# Side-chain swaps in a minibinder for a fungal lipid transfer protein

The surface at issue was a patch of strands and neighbouring loops on the phosphatidylglycerol/phosphatidylinositol transfer protein from Mortierellaceae. The strands displayed a mix of charged, polar and hydrophobic side chains, and one loop was rich in proline.

Target sequence: MKFIAAFVALVAASVVNAQSPAFTNCAAAPQMTVSSLTLDPYPLCINKNVCATITGTSTTPIDGDATLAITGRYLGRLVYTDNQDLCAVLGASGHACPVPITTTQVTACILVKPNAPPNIGVALTITATNGDGGVIFCQTATVTAVTCP

The starting design, a helical minibinder of 92 residues: LERKIEKAERKAIREMEKVKRRYKRGELTEDEAERKLLQPFQDFLSELFELFQEEKSKTDSEEEKRRLHERHLRIFMKKHEKFLRIIDDALN

The two are predicted to dock like this:
Amino acid sequence: MKFIAAFVALVAASVVNAQSPAFTNCAAAPQMTVSSLTLDPYPLCINKNVCATITGTSTTPIDGDATLAITGRYLGRLVYTDNQDLCAVLGASGHACPVPITTTQVTACILVKPNAPPNIGVALTITATNGDGGVIFCQTATVTAVTCP
Amino acid sequence: LERKIEKAERKAIREMEKVKRRYKRGELTEDEAERKLLQPFQDFLSELFELFQEEKSKTDSEEEKRRLHERHLRIFMKKHEKFLRIIDDALN
């Protein structure tokens, strides 16, 4: 009976997705329909910047009052929070607010705070909220951060 | 270094005990208590990182820096597990 080894090999085949986890939508009516969100580097390096490349189509411009909220949960417990001015983050990467609806790809770089837990799968939720109170996007994935020399 | 880590840890535990008492008295919702418990824990982890960065800055030896990095990771993982248990005990 060698089917146990075959099942382990099939699980290992998911290594094809090792670059960045697949994010999924968590917003009921997002202003931006995200087709991809890719993290670089991945795994995340604690106390180093990570850049997200976000591709999608928007119905509403991102205005200057937009916010970015990041939460991480592990075994149901909140283990990470980071709240940012979305336009400051986007502006630092060359995307000045207001970001017009004709923009289909943005890059946002943020610091992975030094208090991020290493070496565990954290359920990460990234929520961008526009100045009008509407949700721009909500994206969730399980991510891992590591300490880098 | 060990003395500074212990001092930072005791400070975080004292702040977490204050939040626990407020929660048990009915002054906080569970969501409010969870967020307020997280803050002193994250402050401790950030201070731990800073202490190890300072120690790494005192040497040019790559071997010593690697040893400090490994020690930091070991302590971080141990303290992370401990503080999660404290938070869970406080809320349950």

A script chose the swaps, and each variant was built from and compared with the working design, meaning the best one so far. Every structure and every effect on binding came from computation, and none was measured.

## Leu38Ala/Leu45Tyr

The first variant shortened one leucine on the binder's second helix and made another aromatic. The starting design had no reliable placement on the target, so none of its residues had known partners.

The variant ranked worse and was dropped. It could not be placed with confidence either, leaving no contacts to explain the result.

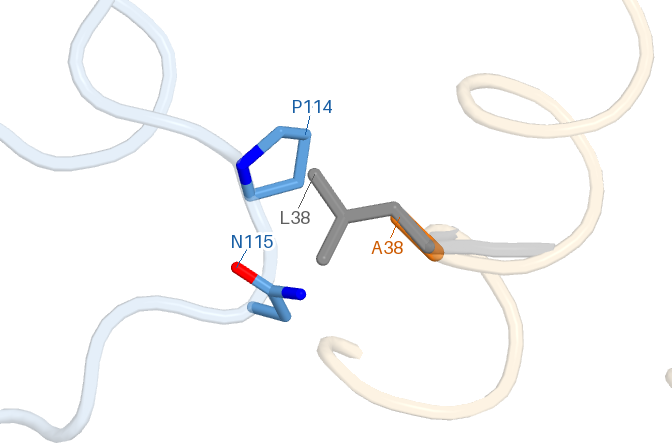
Leu38Ala with target Pro114 and Asn115, the old binder laid onto the new pose, showing the old side chain in gray, the new in orange and target residues in blue. Dashes in these pictures mark polar contacts in a single prediction; a bond that most other predictions lack is treated as absent in the text.

## Glu34Pro

Binder Glu34, also on the second helix, became proline. Computed binding went down, and the pose stayed uncertain. Proline lacks the backbone hydrogen that helices use for hydrogen bonding, so it may have disturbed the helix, although losing the acid could also have mattered.

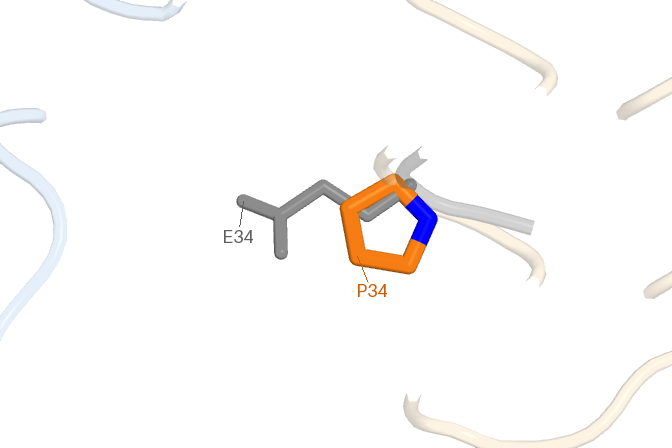
Glu34Pro, with the old binder laid onto the new pose and no target residue near enough to draw.

## Leu73Ile/Phe76Met

On the binder's third helix, Leu73 became its isomer isoleucine, and Phe76 traded its ring for a flexible chain. This variant scored below the working design. Both positions remained hydrophobic, and without a trustworthy pose the cause was unclear.

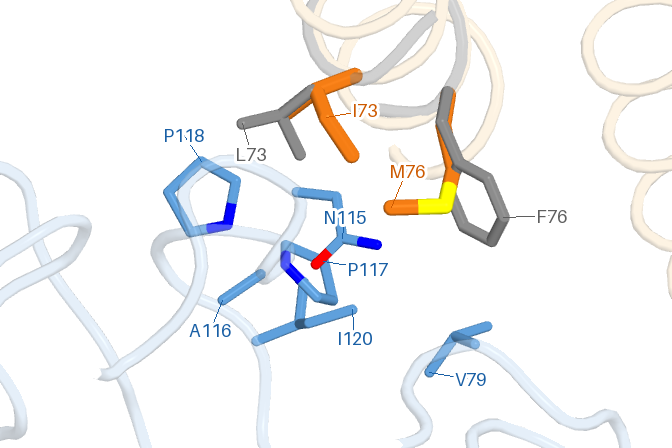
Leu73Ile/Phe76Met with target Val79, Asn115 to Pro118 and Ile120, the old binder laid onto the new pose.

## Glu34Ser/Leu38Asn

Small, neutral polar side chains replaced an acid and a leucine about a turn apart on the binder's second helix. The pair was predicted to diminish binding. Again no clear docking position emerged, and the two effects could not be separated.

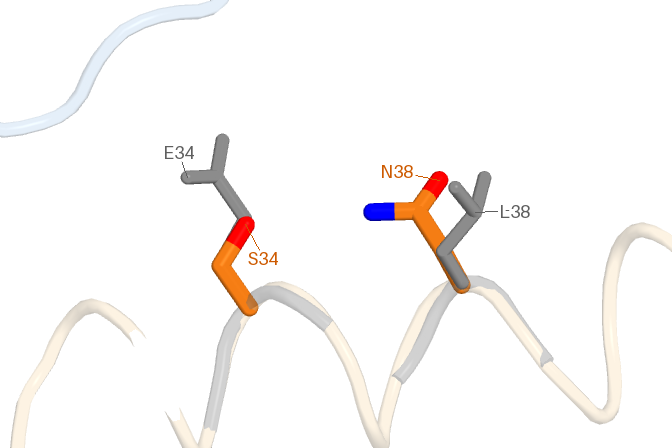
Glu34Ser/Leu38Asn, with the old binder overlaid on the new pose and no target residue in drawing range.

## Glu34Val/Leu73Lys

This variant removed a negative charge from the binder's second helix and added a positive one to the third. It was expected to be a weaker binder, with no dependable contacts to say why. The starting sequence remained the working design.

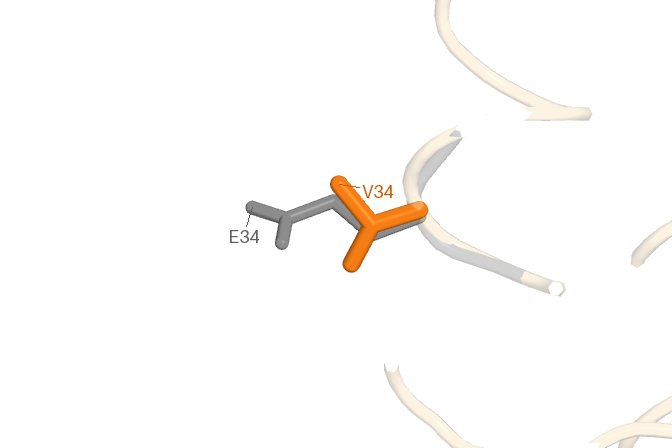
Glu34Val, with the old binder overlaid on the new pose and no target residue close enough to show.

## Arg35Tyr/Arg71Glu

Two binder arginines with no known partners were replaced, one by tyrosine on the second helix and one by glutamate on the third. The variant ranked far better, and both swaps entered the working design.

The binder now had a well-defined predicted pose. Its Tyr35 rested against target Thr81 and hydrogen-bonded to target Asn83, while its Glu71 made no consistent contact. A ring tipped with a hydroxyl plausibly suited that polar stretch of strand, and shedding positive charge may have eased the approach to target Arg73 and Arg77. Neither swap was tested alone, so neither could claim the gain.

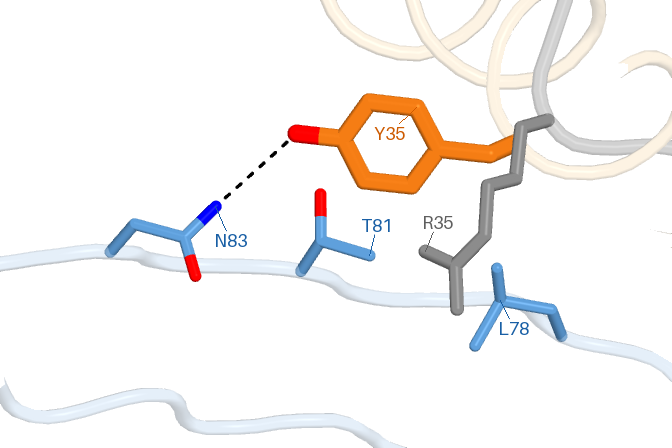
Arg35Tyr with target Leu78, Thr81 and Asn83.

## Ser46Asn/Phe49His

Farther along the binder's second helix, Ser46 had hydrogen-bonded to target Asn115, and Phe49 had lain against target Asn47 and Pro114. They became asparagine and histidine.

Computed binding fell sharply, and the pose became uncertain. Asparagine may have been too long for the hydrogen bond, or histidine too polar to replace a phenyl ring against proline.

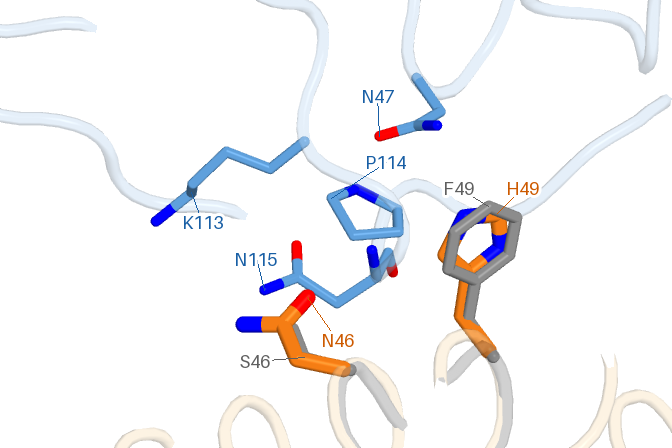
Ser46Asn/Phe49His laid onto the earlier pose, with target Asn47, Lys113, Pro114 and Asn115.

## Glu34Lys

This swap reversed the charge of binder Glu34. The glutamate had formed salt bridges with target Arg73 and Arg77, leaned on Arg77 and Leu78, and hydrogen-bonded to the Leu78 backbone.

The variant scored far below the working design and could no longer be placed reliably. Lysine probably turned attraction to the arginines into repulsion, and its side chain could not accept a hydrogen bond from the backbone.

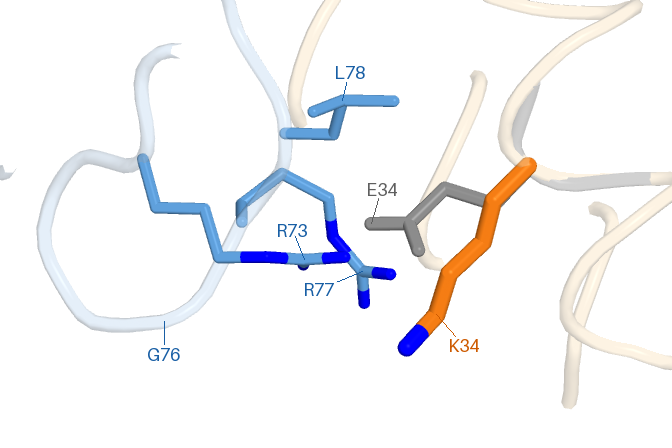
Glu34Lys laid onto the earlier pose, with target Arg73, Gly76, Arg77 and Leu78.

## Glu34Gln/Phe76Tyr

Binder Glu34, the partner of those arginines, became a neutral amide of similar shape. Binder Phe76, which had covered the target loop from Asn115 to Pro118, gained a hydroxyl.

The result was expected to be a much weaker binder, and its position on the target was unresolved. Lost salt bridges were a plausible cause, though the tyrosine could have contributed.

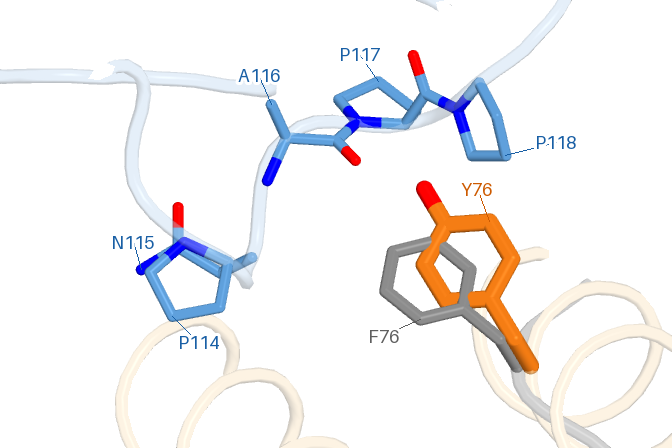
Phe76Tyr laid onto the earlier pose, with target Pro114 through Pro118.

## Phe49Ile

Isoleucine replaced binder Phe49, whose ring had met target Asn47 and Pro114. This single swap was predicted to diminish binding greatly, and it left no credible pose. Being hydrophobic was apparently not enough here. Aromatic faces stack well against proline, and the shorter, branched isoleucine probably lacked the necessary reach and flatness.

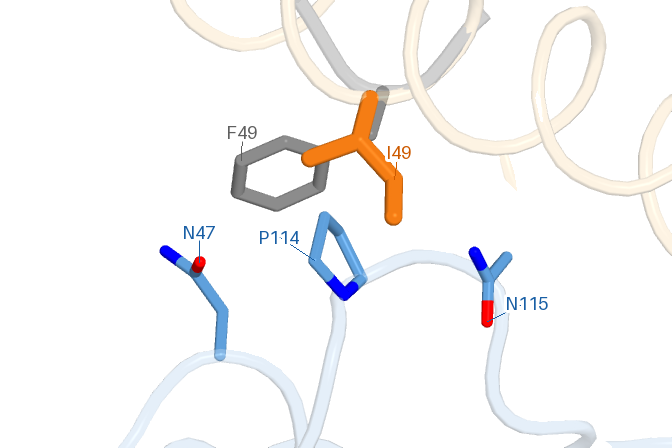
Phe49Ile laid onto the earlier pose, with target Asn47, Pro114 and Asn115.

## Ser46Thr

Binder Ser46, the hydrogen-bond partner of target Asn115, gained a methyl group by becoming threonine. Computed binding went up, and Thr46 joined the working design.

Threonine bonded to the same asparagine, so the contacts did not explain the gain. Its branch may have held the hydroxyl more steadily while preserving serine's short reach.

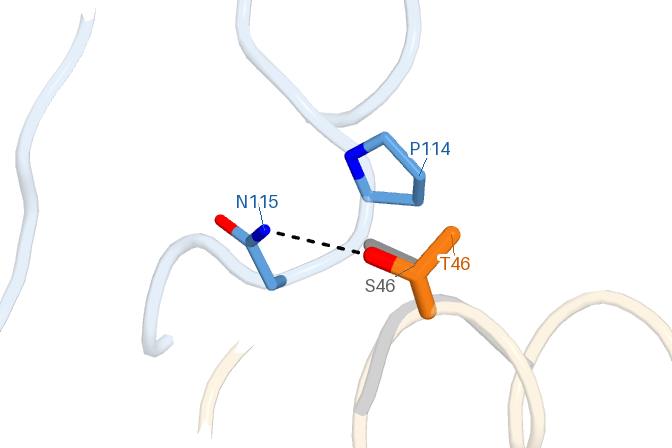
Ser46Thr with target Pro114 and Asn115.

## Leu38Ile/Phe49Ile

Isoleucine went into two positions on the binder's second helix. Leu38 had nestled against target Leu78, Val79 and Tyr80, and Phe49 against target Asn47 and Pro114.

The variant ranked far worse, with no dependable placement. Phe49Ile had already caused a large predicted loss alone, so this pair revealed little about isoleucine at position 38.

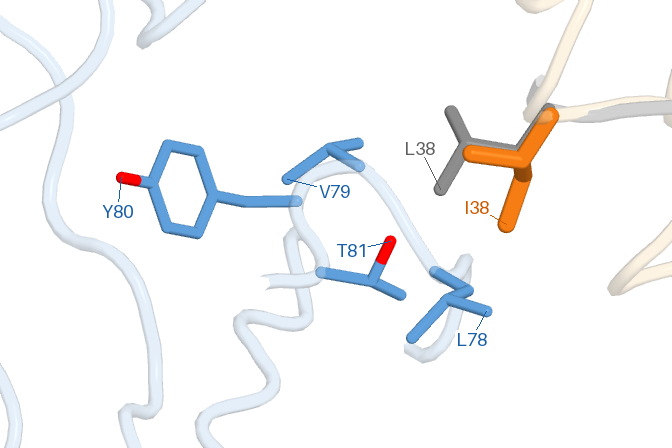
Leu38Ile laid onto the earlier pose, with target Leu78, Val79, Tyr80 and Thr81.

## Glu34Gly

Glycine removed the side chain of binder Glu34, which had engaged target Arg73, Arg77 and Leu78. Computed binding dropped steeply, and the pose was again in doubt. Unlike lysine, glycine brought no opposing charge, which suggested that simply losing the glutamate was costly. Its flexibility may also have loosened the helix.

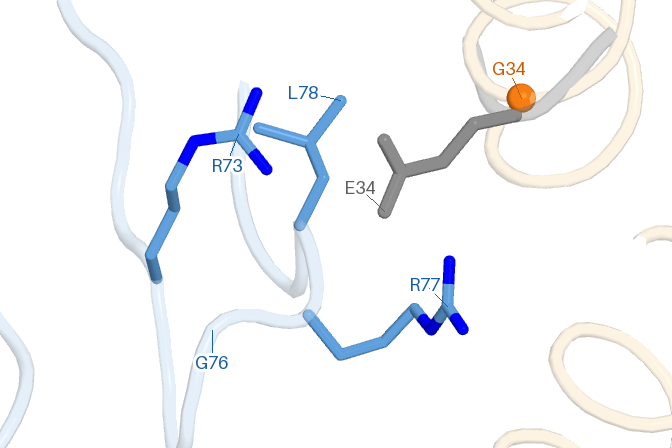
Glu34Gly laid onto the earlier pose, with target Arg73, Gly76, Arg77 and Leu78.

## Leu38Ala/Phe76Tyr

Binder Leu38, which had spanned target Leu78 to Tyr80, shrank to alanine. Binder Phe76, then touching target Asn115, Pro117 and Pro118, became tyrosine. The variant scored below the working design and was set aside.

Ala38 reached only Leu78, while Tyr76 kept its loop contacts and added hydrogen bonds to the backbone of target Asn115 and Ala116. Elsewhere, binder Phe41 and Gln42 picked up target Val79 and Tyr80, respectively. However, binder Glu34 lost its packing against Arg77 and its bond to the Leu78 backbone, and binder Thr46 let go of Asn115. The second helix may have shifted at a cost the new contacts did not repay, though either swap could have been responsible.

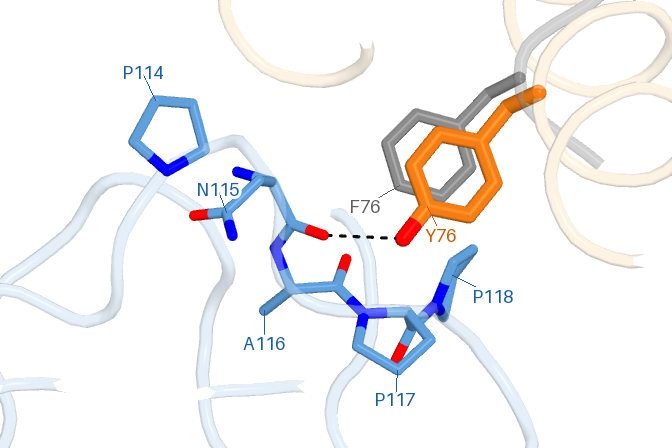
Phe76Tyr with target Pro114, Asn115, Ala116, Pro117 and Pro118.

## Leu73Gln/His80Phe

On the binder's third helix, Leu73 had touched target Pro118, and His80 had sat against target Val79 and Pro117. They became glutamine and phenylalanine. The pair was predicted to boost binding, and both swaps were kept.

Gln73 only grazed target Pro118 and Thr147. Phe80 retained the histidine's partners and also reached target Ile120. A nonpolar ring likely suited this hydrophobic cluster better than histidine did, but no variant isolated that swap.

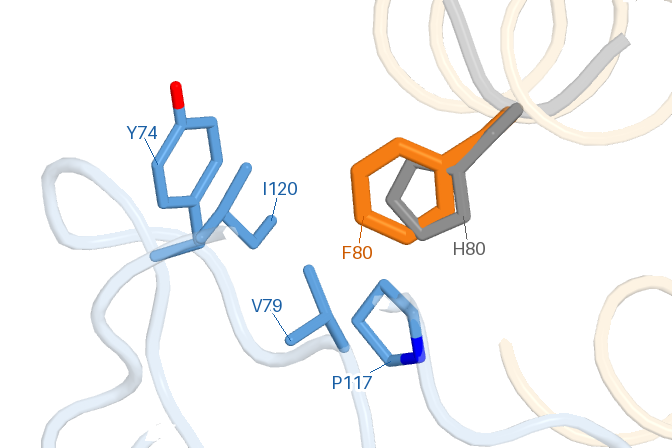
His80Phe with target Tyr74, Val79, Pro117 and Ile120.

## Arg35Tyr/Ser46Thr/Arg71Glu/Leu73Gln/His80Phe

The best design carried these five swaps, had a confidently predicted interface and ranked far better than the start.

Its sequence: LERKIEKAERKAIREMEKVKRRYKRGELTEDEAEYKLLQPFQDFLTELFELFQEEKSKTDSEEEKRRLHEEHQRIFMKKFEKFLRIIDDALN

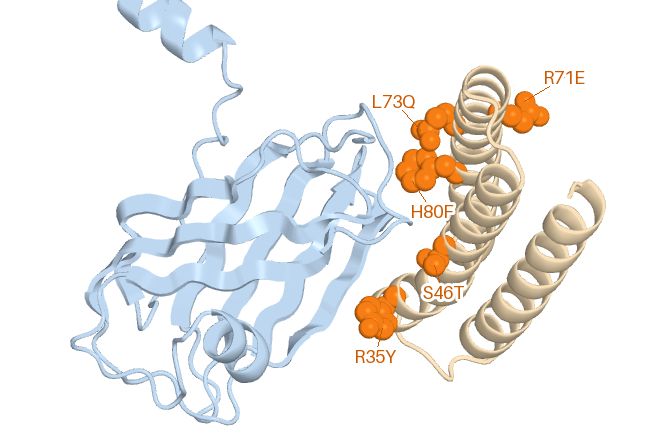
The whole final complex, with the target in pale blue, the binder in pale orange and side chains that differ from the start as orange spheres.

## What this target wanted from a binder

At the target's arginines, the predictions favored acids. Binder Glu34 paired with Arg73 and Arg77, and binder Asp88, which was never varied, also paired with Arg77. Every variant that replaced Glu34 ranked worse, whether the newcomer was positive or neutral.

Along the target strand from Leu78 to Asn83, the favored design combined packing with hydrogen bonds. Binder Leu38 covered the hydrophobic stretch, Tyr35 reached target Thr81 and Asn83, and Gln39 and Gln42 bonded to Thr81. Tyr35 arrived together with Glu71, so reduced positive charge may have been part of that benefit.

Around the proline-rich loop, the predictions favored phenylalanine at binder positions 49, 76 and 80, with the most direct evidence at 49. At binder position 46, they favored a short hydroxyl side chain facing target Asn115, with threonine ahead of serine.

The clearest things to avoid were losing the acid at 34 and trading the ring at 49 for isoleucine. Replacing Leu38 or Phe76 also went with weaker predicted binding every time, although those swaps were only ever tested alongside another.